Mutations of a minibinder against a Rhodobacterales helix-turn-helix protein

The target is a helix-turn-helix domain-containing protein from Rhodobacterales.

Target sequence: MGRPYCNLNIDERKILARMLEAKATKTKIAEVLGRDRLTIHREIKCNWWHDDEVPQADGYWHVTAQRLADRRRKQWFQSKA

Starting binder sequence: HSFKSKKEVLREMEKFLKRLRKKKPFLSSKRVSKILKALKKSKVSAKRAMRIFMIIVENLQDLLQ

Co-folded model of the target and the binder:
């Protein structure tokens, strides 16, 4: 993938996480955050936590999502060196 | 305090879950309860259980304010 797309801040990610727990649609989350629905879709998809041994822990965790996004951004810049 | 047995991790996670229930974030409490139940049934190491508990705390401890 080219430039990193996942640019939500930690406060936005917390709101997203709580709304996902409440089963809000991506459309409603996008509306509340003032973001495109596609941006919300990419954020959830790219920063989804997966645990092979305890799949019940899978999902969107906003602090973890921030770390995953930061790591992906660093890896992208290092691959362009 | 970073070297806990799996039994100790599960006990601390139970305490955290009880505190969450008092603050009534129902959906977050349900999510934690599901994970706790899975950890009790699994053969994962104490280290893995602690990692998962730390994810839960980092992401949910603000709900205990």
């Amino acid at each position: 993938m080219g430039r990193p797309y996942c640019n939500l801040n930690i406060d936005e990610r917390k709101i997203l996480a709580r709304m996902l727990e409440a089963k809000a649609t991506k459309t409603k989350i996008a509306e509340v955050l003032g973001r495109d629905r596609l941006t919300i879709h990419r954020e959830i998809k790219c920063n989804w936590w997966h645990d092979d041994e305890v799949p019940q822990a899978d999902g969107y965790w906003h602090v973890t999502a921030q770390r995953l996004a930061d790591r992906r951004r660093k890896q992208w810049f290092q691959s362009k060196a | 305090h970073s070297f806990k047995s799996k039994k100790e991790v599960l006990r601390e996670m139970e305490k955290f879950l009880k505190r969450l229930r008092k603050k009534k974030p129902f959906l977050s409490s349900k999510r934690v309860s599901k994970i706790l139940k899975a950890l009790k049934k699994s053969k994962v190491s104490a280290k893995r259980a602690m990692r998962i508990f730390m994810i839960i705390v980092e992401n949910l401890q603000d709900l205990l304010q």

All structures and effects on binding are computed predictions, and none has been measured.

1. S28G+A38E+E58Y alters the starting binder, the first working design, where S28 hydrogen-bonds to target E21, A38 touches target Q56 and E58 pairs with target R67. The variant is expected to show weaker binding. E38 gains a hydrogen bond to target Q56, but G28 and Y58 only graze their partners, and those losses probably outweigh it.

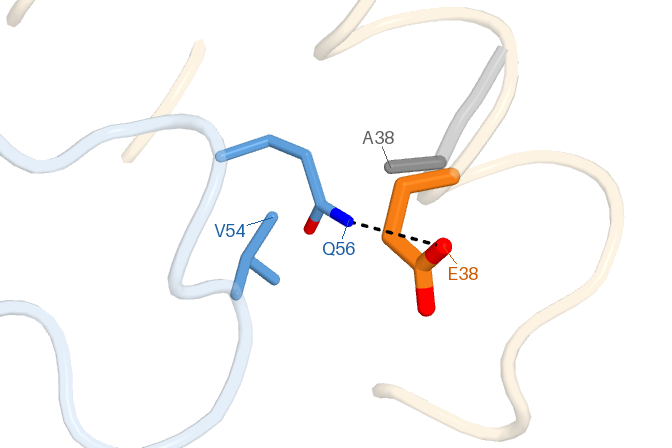
A38E beside target V54 and Q56, with the old side chain gray, the new one orange and target residues blue. Each close-up shows one of several predicted models, with close polar atoms joined by dashes; the text counts only contacts that most of the models share.

2. R31H+N59M+L63W replaces R31, which bonds to target E21 and the Y60 backbone; N59, which hydrogen-bonds to target H62 and V63; and L63, against target R18. This variant is predicted to bind far less tightly than the working design. M59 and W63 both find packing, but it apparently cannot replace the lost asparagine hydrogen bonds and arginine salt bridge.

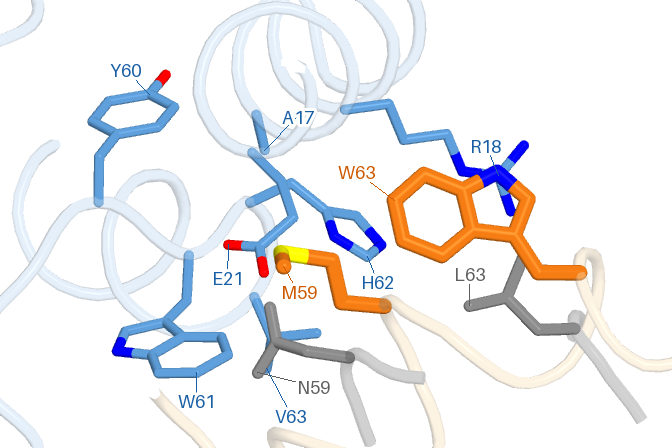
N59M and L63W with target R18, E21, W61 and H62.

3. I52V+L60A+D62E changes residues that touch target V54, touch target W61 and pair with target K14 and R18, respectively. The variant is modelled to associate less readily. V52 keeps its contact, A60 loses its own, and E62 trades both salt bridges for a hydrogen bond to target H62, suggesting that reach matters alongside charge.

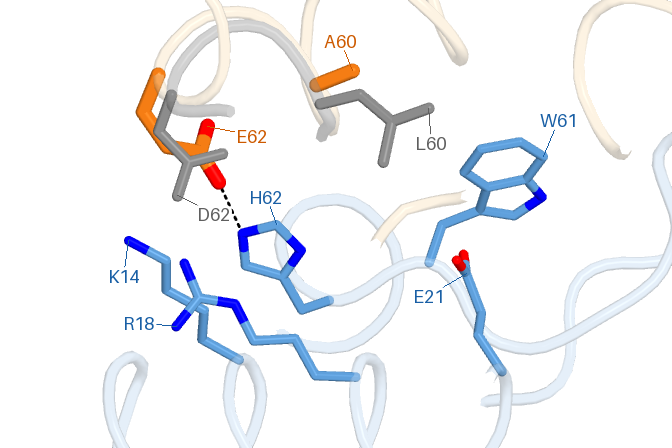
D62E and L60A with target K14, R18, W61 and H62.

4. K24R+P25A+K37N affects two loop residues and one in helix 2, none in steady contact with the target. Stronger binding is predicted, and this becomes the working design. The new residues also make no lasting contact, so the interface does not explain the gain.

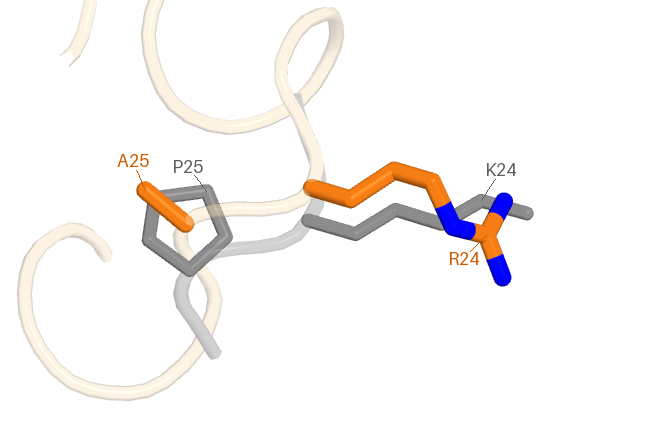
K24R and P25A, with no target residue near enough to draw.

5. R31S+N59Q+D62S changes the binder's salt bridges to target E21, K14 and R18, and the asparagine bonded to target H62, V63 and T64. The variant is predicted to bind far less tightly. Neither serine can pair charges, and Q59 hydrogen-bonds only to target H62, perhaps because its longer chain misplaces the amide.

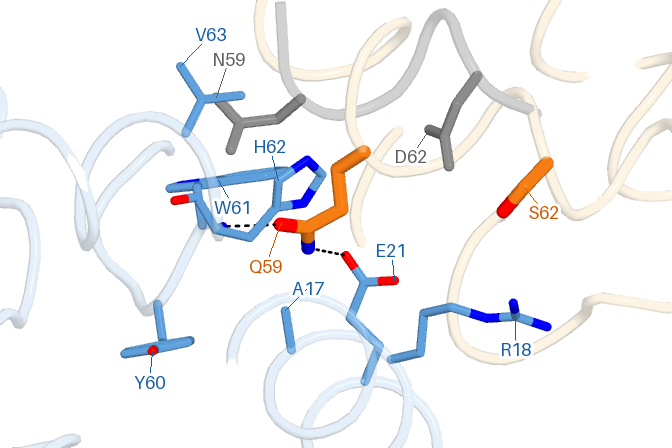
N59Q and D62S with target R18, W61, H62 and V63.

6. R31L+V44F+I52S replaces the arginine paired with target E21, the valine against target E53 and the isoleucine against target V54 and A57. The variant is modelled to associate far less readily. No reliable bound arrangement emerges, so contacts cannot identify the cause.

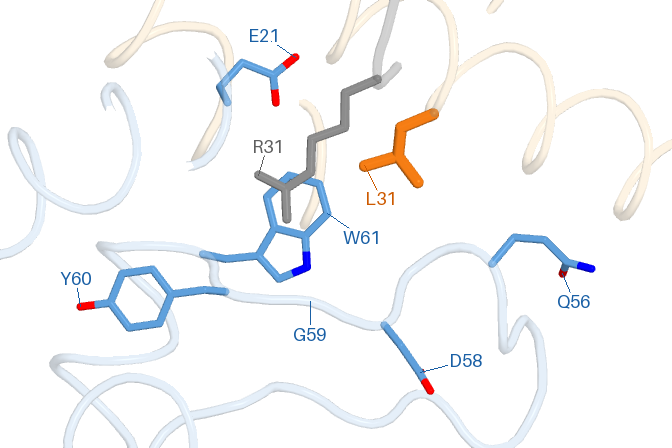
R31L with target E21, Y60 and W61.

7. I55V+E58M+L60F alters two binder residues touching target W61 and the glutamate paired with target R67. Weaker binding is expected. V55 retains its partners and F60 reaches target R18 and E21 as well, but M58 merely rests on target V63. The missing salt bridge is a plausible cost.

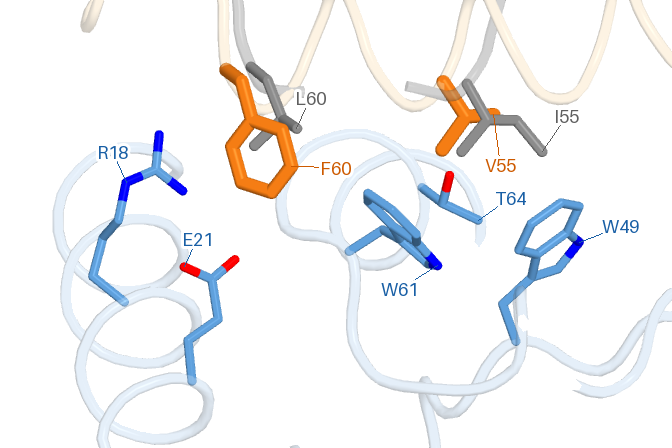
I55V and L60F with target R18, E21, W49 and W61.

8. R48N+R51V+N59V replaces R48, paired with target D51 and E53; R51, against target W49; and N59, bonded to target H62 through T64. The variant is predicted to bind far less tightly. The binder shifts, N48 offers only neutral hydrogen bonds, and V59 touches just target W61. Losing polar anchors at two sites probably unsettles the pose.

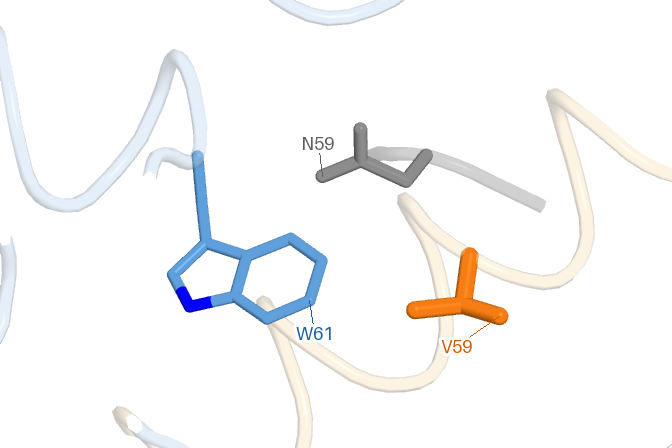
N59V beside target W61, with the old binder superimposed on the new pose.

9. S28H+I56W+E58D changes binder residues contacting target E21, W61 and R67, respectively. The variant is modelled to associate far less readily. D58 keeps the salt bridge and W56 still meets target W61, but position 28 loses its hydrogen bond, as does binder R31 with target Y60. The larger rings may crowd this region.

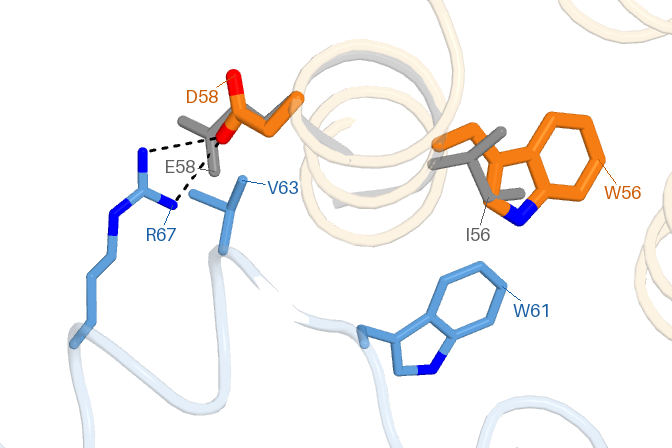
E58D and I56W with target W61, V63 and R67.

10. L39K+N59S+L60I replaces the leucines against target V54 and W61, and the asparagine bonded to target H62 through T64. Much weaker binding is expected. The binder cannot be placed with confidence, so a charge in a nonpolar contact and a shortened hydrogen-bonding side chain are only possible explanations.

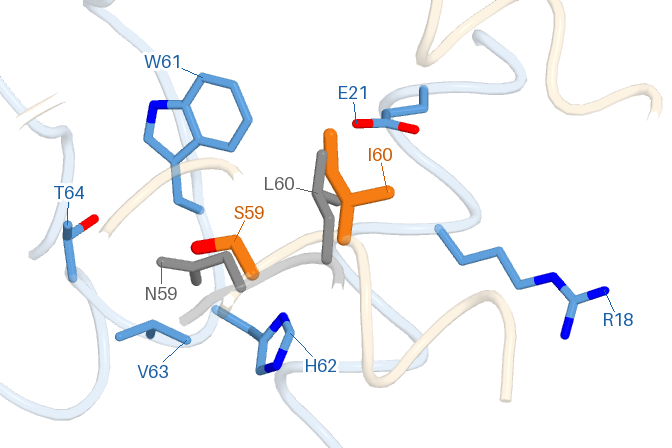
N59S and L60I with target W61, H62, V63 and T64.

11. R31W+V44R+R48H alters the arginines paired with target E21, D51 and E53, and the valine against target E53. The variant is predicted to bind far less tightly. R44 gains a salt bridge to target E53, but W31 and H48 form none, and binder L27 and S28 lose their contacts with target E21. One new charge pair seems insufficient compensation.

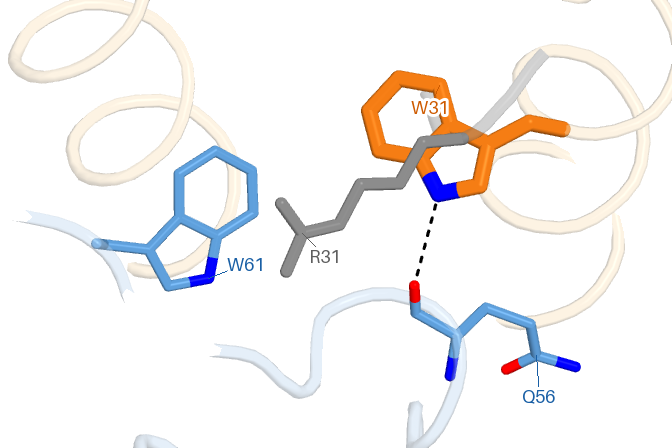
R31W beside target Q56 and W61, with the old binder superimposed on the new pose.

12. L27A+R31E+E58R shortens the leucine against target E21 and A22 and reverses the charges facing target E21 and R67. The variant is modelled to associate far less readily. E31 has no stable contact and R58 lies against the like-charged target R67, making repulsion a likely contributor.

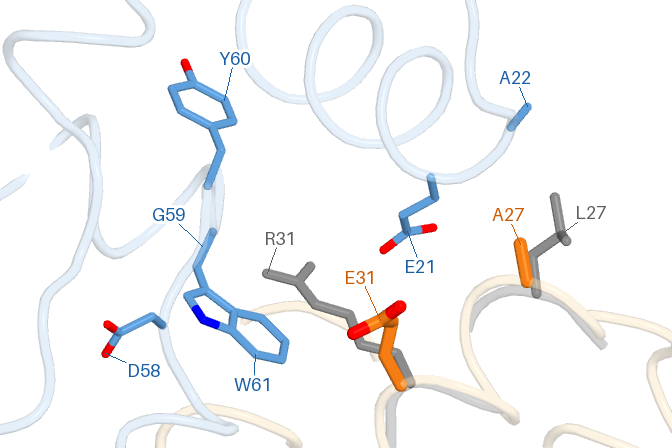
R31E and L27A with target E21, A22, Y60 and W61.

13. V9A+R48K+M50S changes two binder residues without steady target contacts and the arginine paired with target D51 and E53. Stronger binding is expected, and this becomes the working design. K48 keeps both salt bridges and packs against both partners, while A9 and S50 stay out of the interface. Lysine may fit better, although its contribution is not isolated.

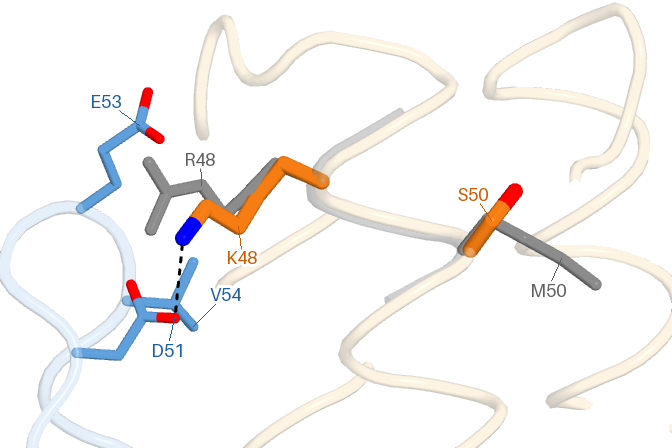
R48K and M50S with target D51, E53 and V54.

14. K18N+K22R+K47R replaces three binder lysines that have no lasting target contact. The variant is predicted to bind about as tightly as the working design, and is not carried forward. The replacements likewise stay clear of the target, which probably explains the similarity.

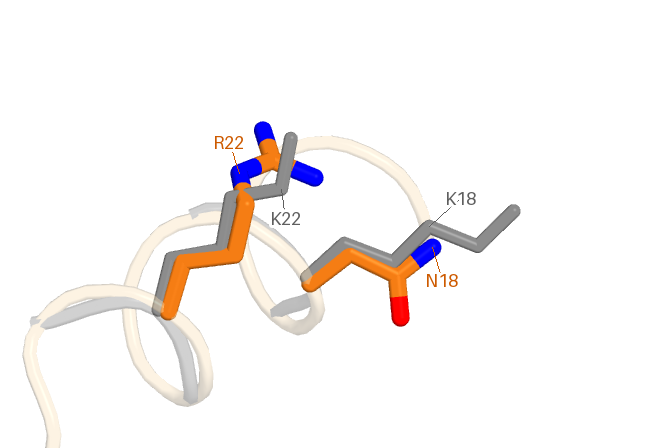
K18N and K22R, with no target residue near enough to draw.

15. L27M+L39A+I52M alters L27, against target E21 and A22; L39, against target V54; and I52, which now only brushes target D51 and A57. The variant is modelled to associate far less readily. M27 keeps its partners, A39 loses contact and M52 reaches target V54. Lost leucine packing may contribute, but these modest changes hardly explain so large a decline.

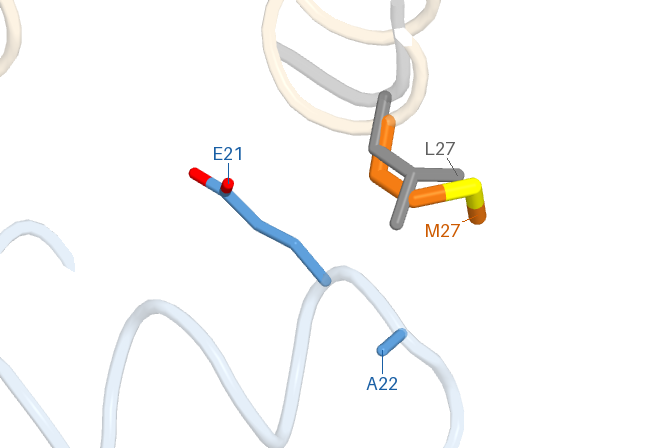
L27M with target E21 and A22.

16. R31K+E58F+N59H changes the partners of target E21 and R67, and the asparagine bonded to target H62 through T64. Much weaker binding is expected. K31 preserves the salt bridge but not the bond to target Y60, F58 cannot pair with target R67, and H59 bonds to target E21 and H62 while releasing V63 and T64. Hydrogen-bond geometry appears to matter beyond polarity alone.

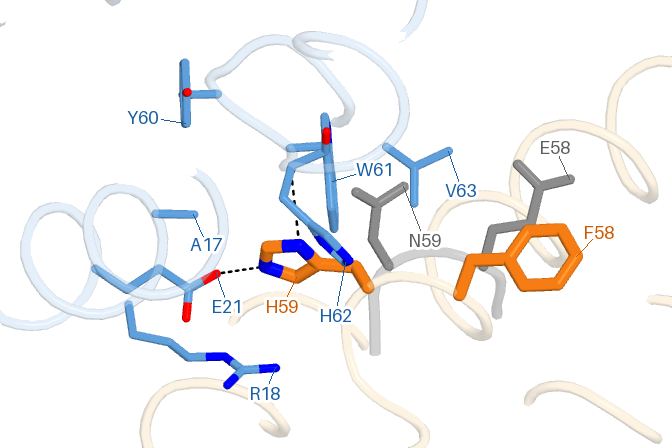
N59H and E58F with target E21, W61, H62 and V63.

17. R31L+I55V+L60Y replaces three binder residues around target W61, including the arginine paired with target E21. The variant is predicted to bind less tightly. All three still touch the tryptophan, and Y60 hydrogen-bonds to target E21, perhaps partly offsetting the lost salt bridge.

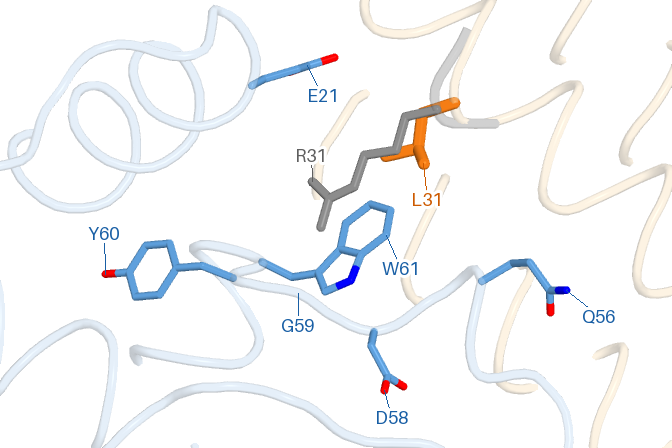
R31L with target E21, Y60 and W61.

18. L27H+V44Y+E58L alters residues contacting target E21 and A22, target E53 and target R67, respectively. The variant is modelled to associate less readily. H27 keeps its partners and Y44 gains a hydrogen bond to the target E53 backbone, but L58 offers only packing. Losing the salt bridge to target R67 is again a plausible cost.

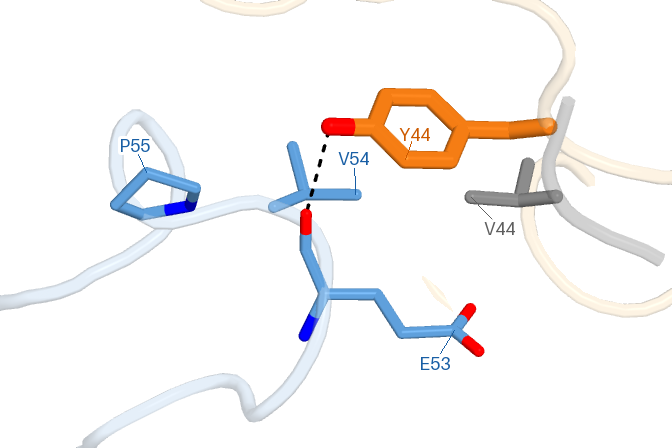
V44Y with target E53, V54 and P55.

19. I55V+N59T+L63T changes I55, against target W49 and W61; N59, bonded to target H62 through T64; and L63, against target R18. Much weaker binding is expected. V55 retains its packing, but T59 makes no hydrogen bonds to the target, T63 loses contact and binder R31 loses its salt bridge. Threonine probably cannot reproduce the amide's network.

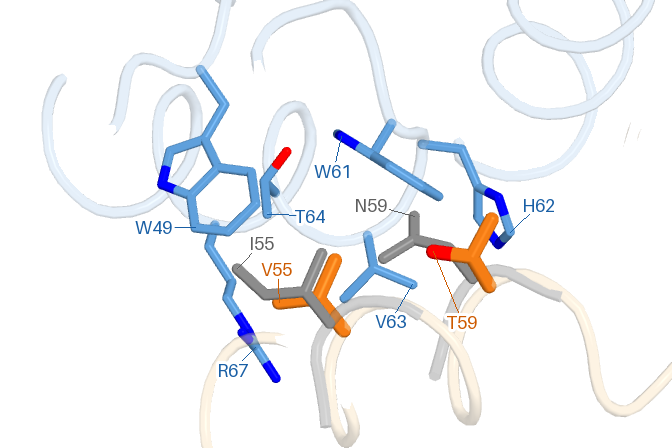
N59T and I55V with target W49, W61, H62, V63 and T64.

The best overall is design 13, which carries V9A+K24R+P25A+K37N+R48K+M50S. It is predicted to bind far better than the starting binder, with a confidently modelled interface.

Final sequence: HSFKSKKEALREMEKFLKRLRKKRAFLSSKRVSKILNALKKSKVSAKKASRIFMIIVENLQDLLQ

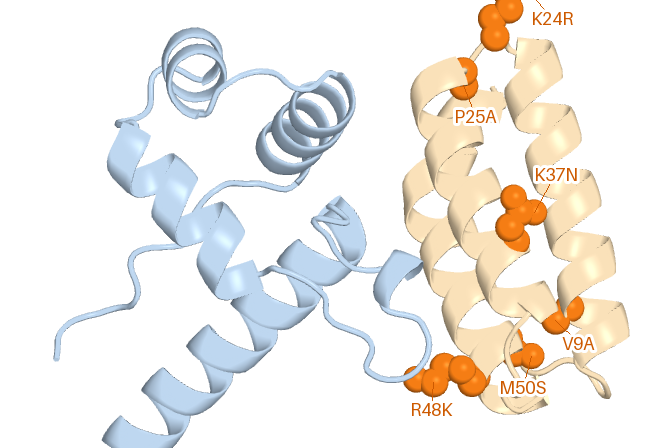
The final complex, with the target pale blue, the binder pale orange and side chains that differ from the start as orange spheres.

The predictions favor a binder that surrounds target W61 with aliphatic side chains (I35, I55 and L60), covers target A22 and V54 with L27 and L39, and secures this packing with polar contacts. The clearest preferences are asparagine at 59, bonding to target H62 through T64, and arginine at 31, engaging target E21, Y60 and W61 at once. Every design replacing either fares worse, though always alongside other mutations.

Around these positions, the predictions favor a small hydrogen-bonding residue at 28 for target E21, glutamate at 58 for target R67, aspartate at 62 for target K14 and R18, and a positive residue at 48 for target D51 and E53. They disfavor reversing these charges, exchanging polar anchors for extra packing, adding bulky rings at the interface and trimming contact leucines to alanine. Positions outside the interface merit exploring, since five of the six retained mutations lie there.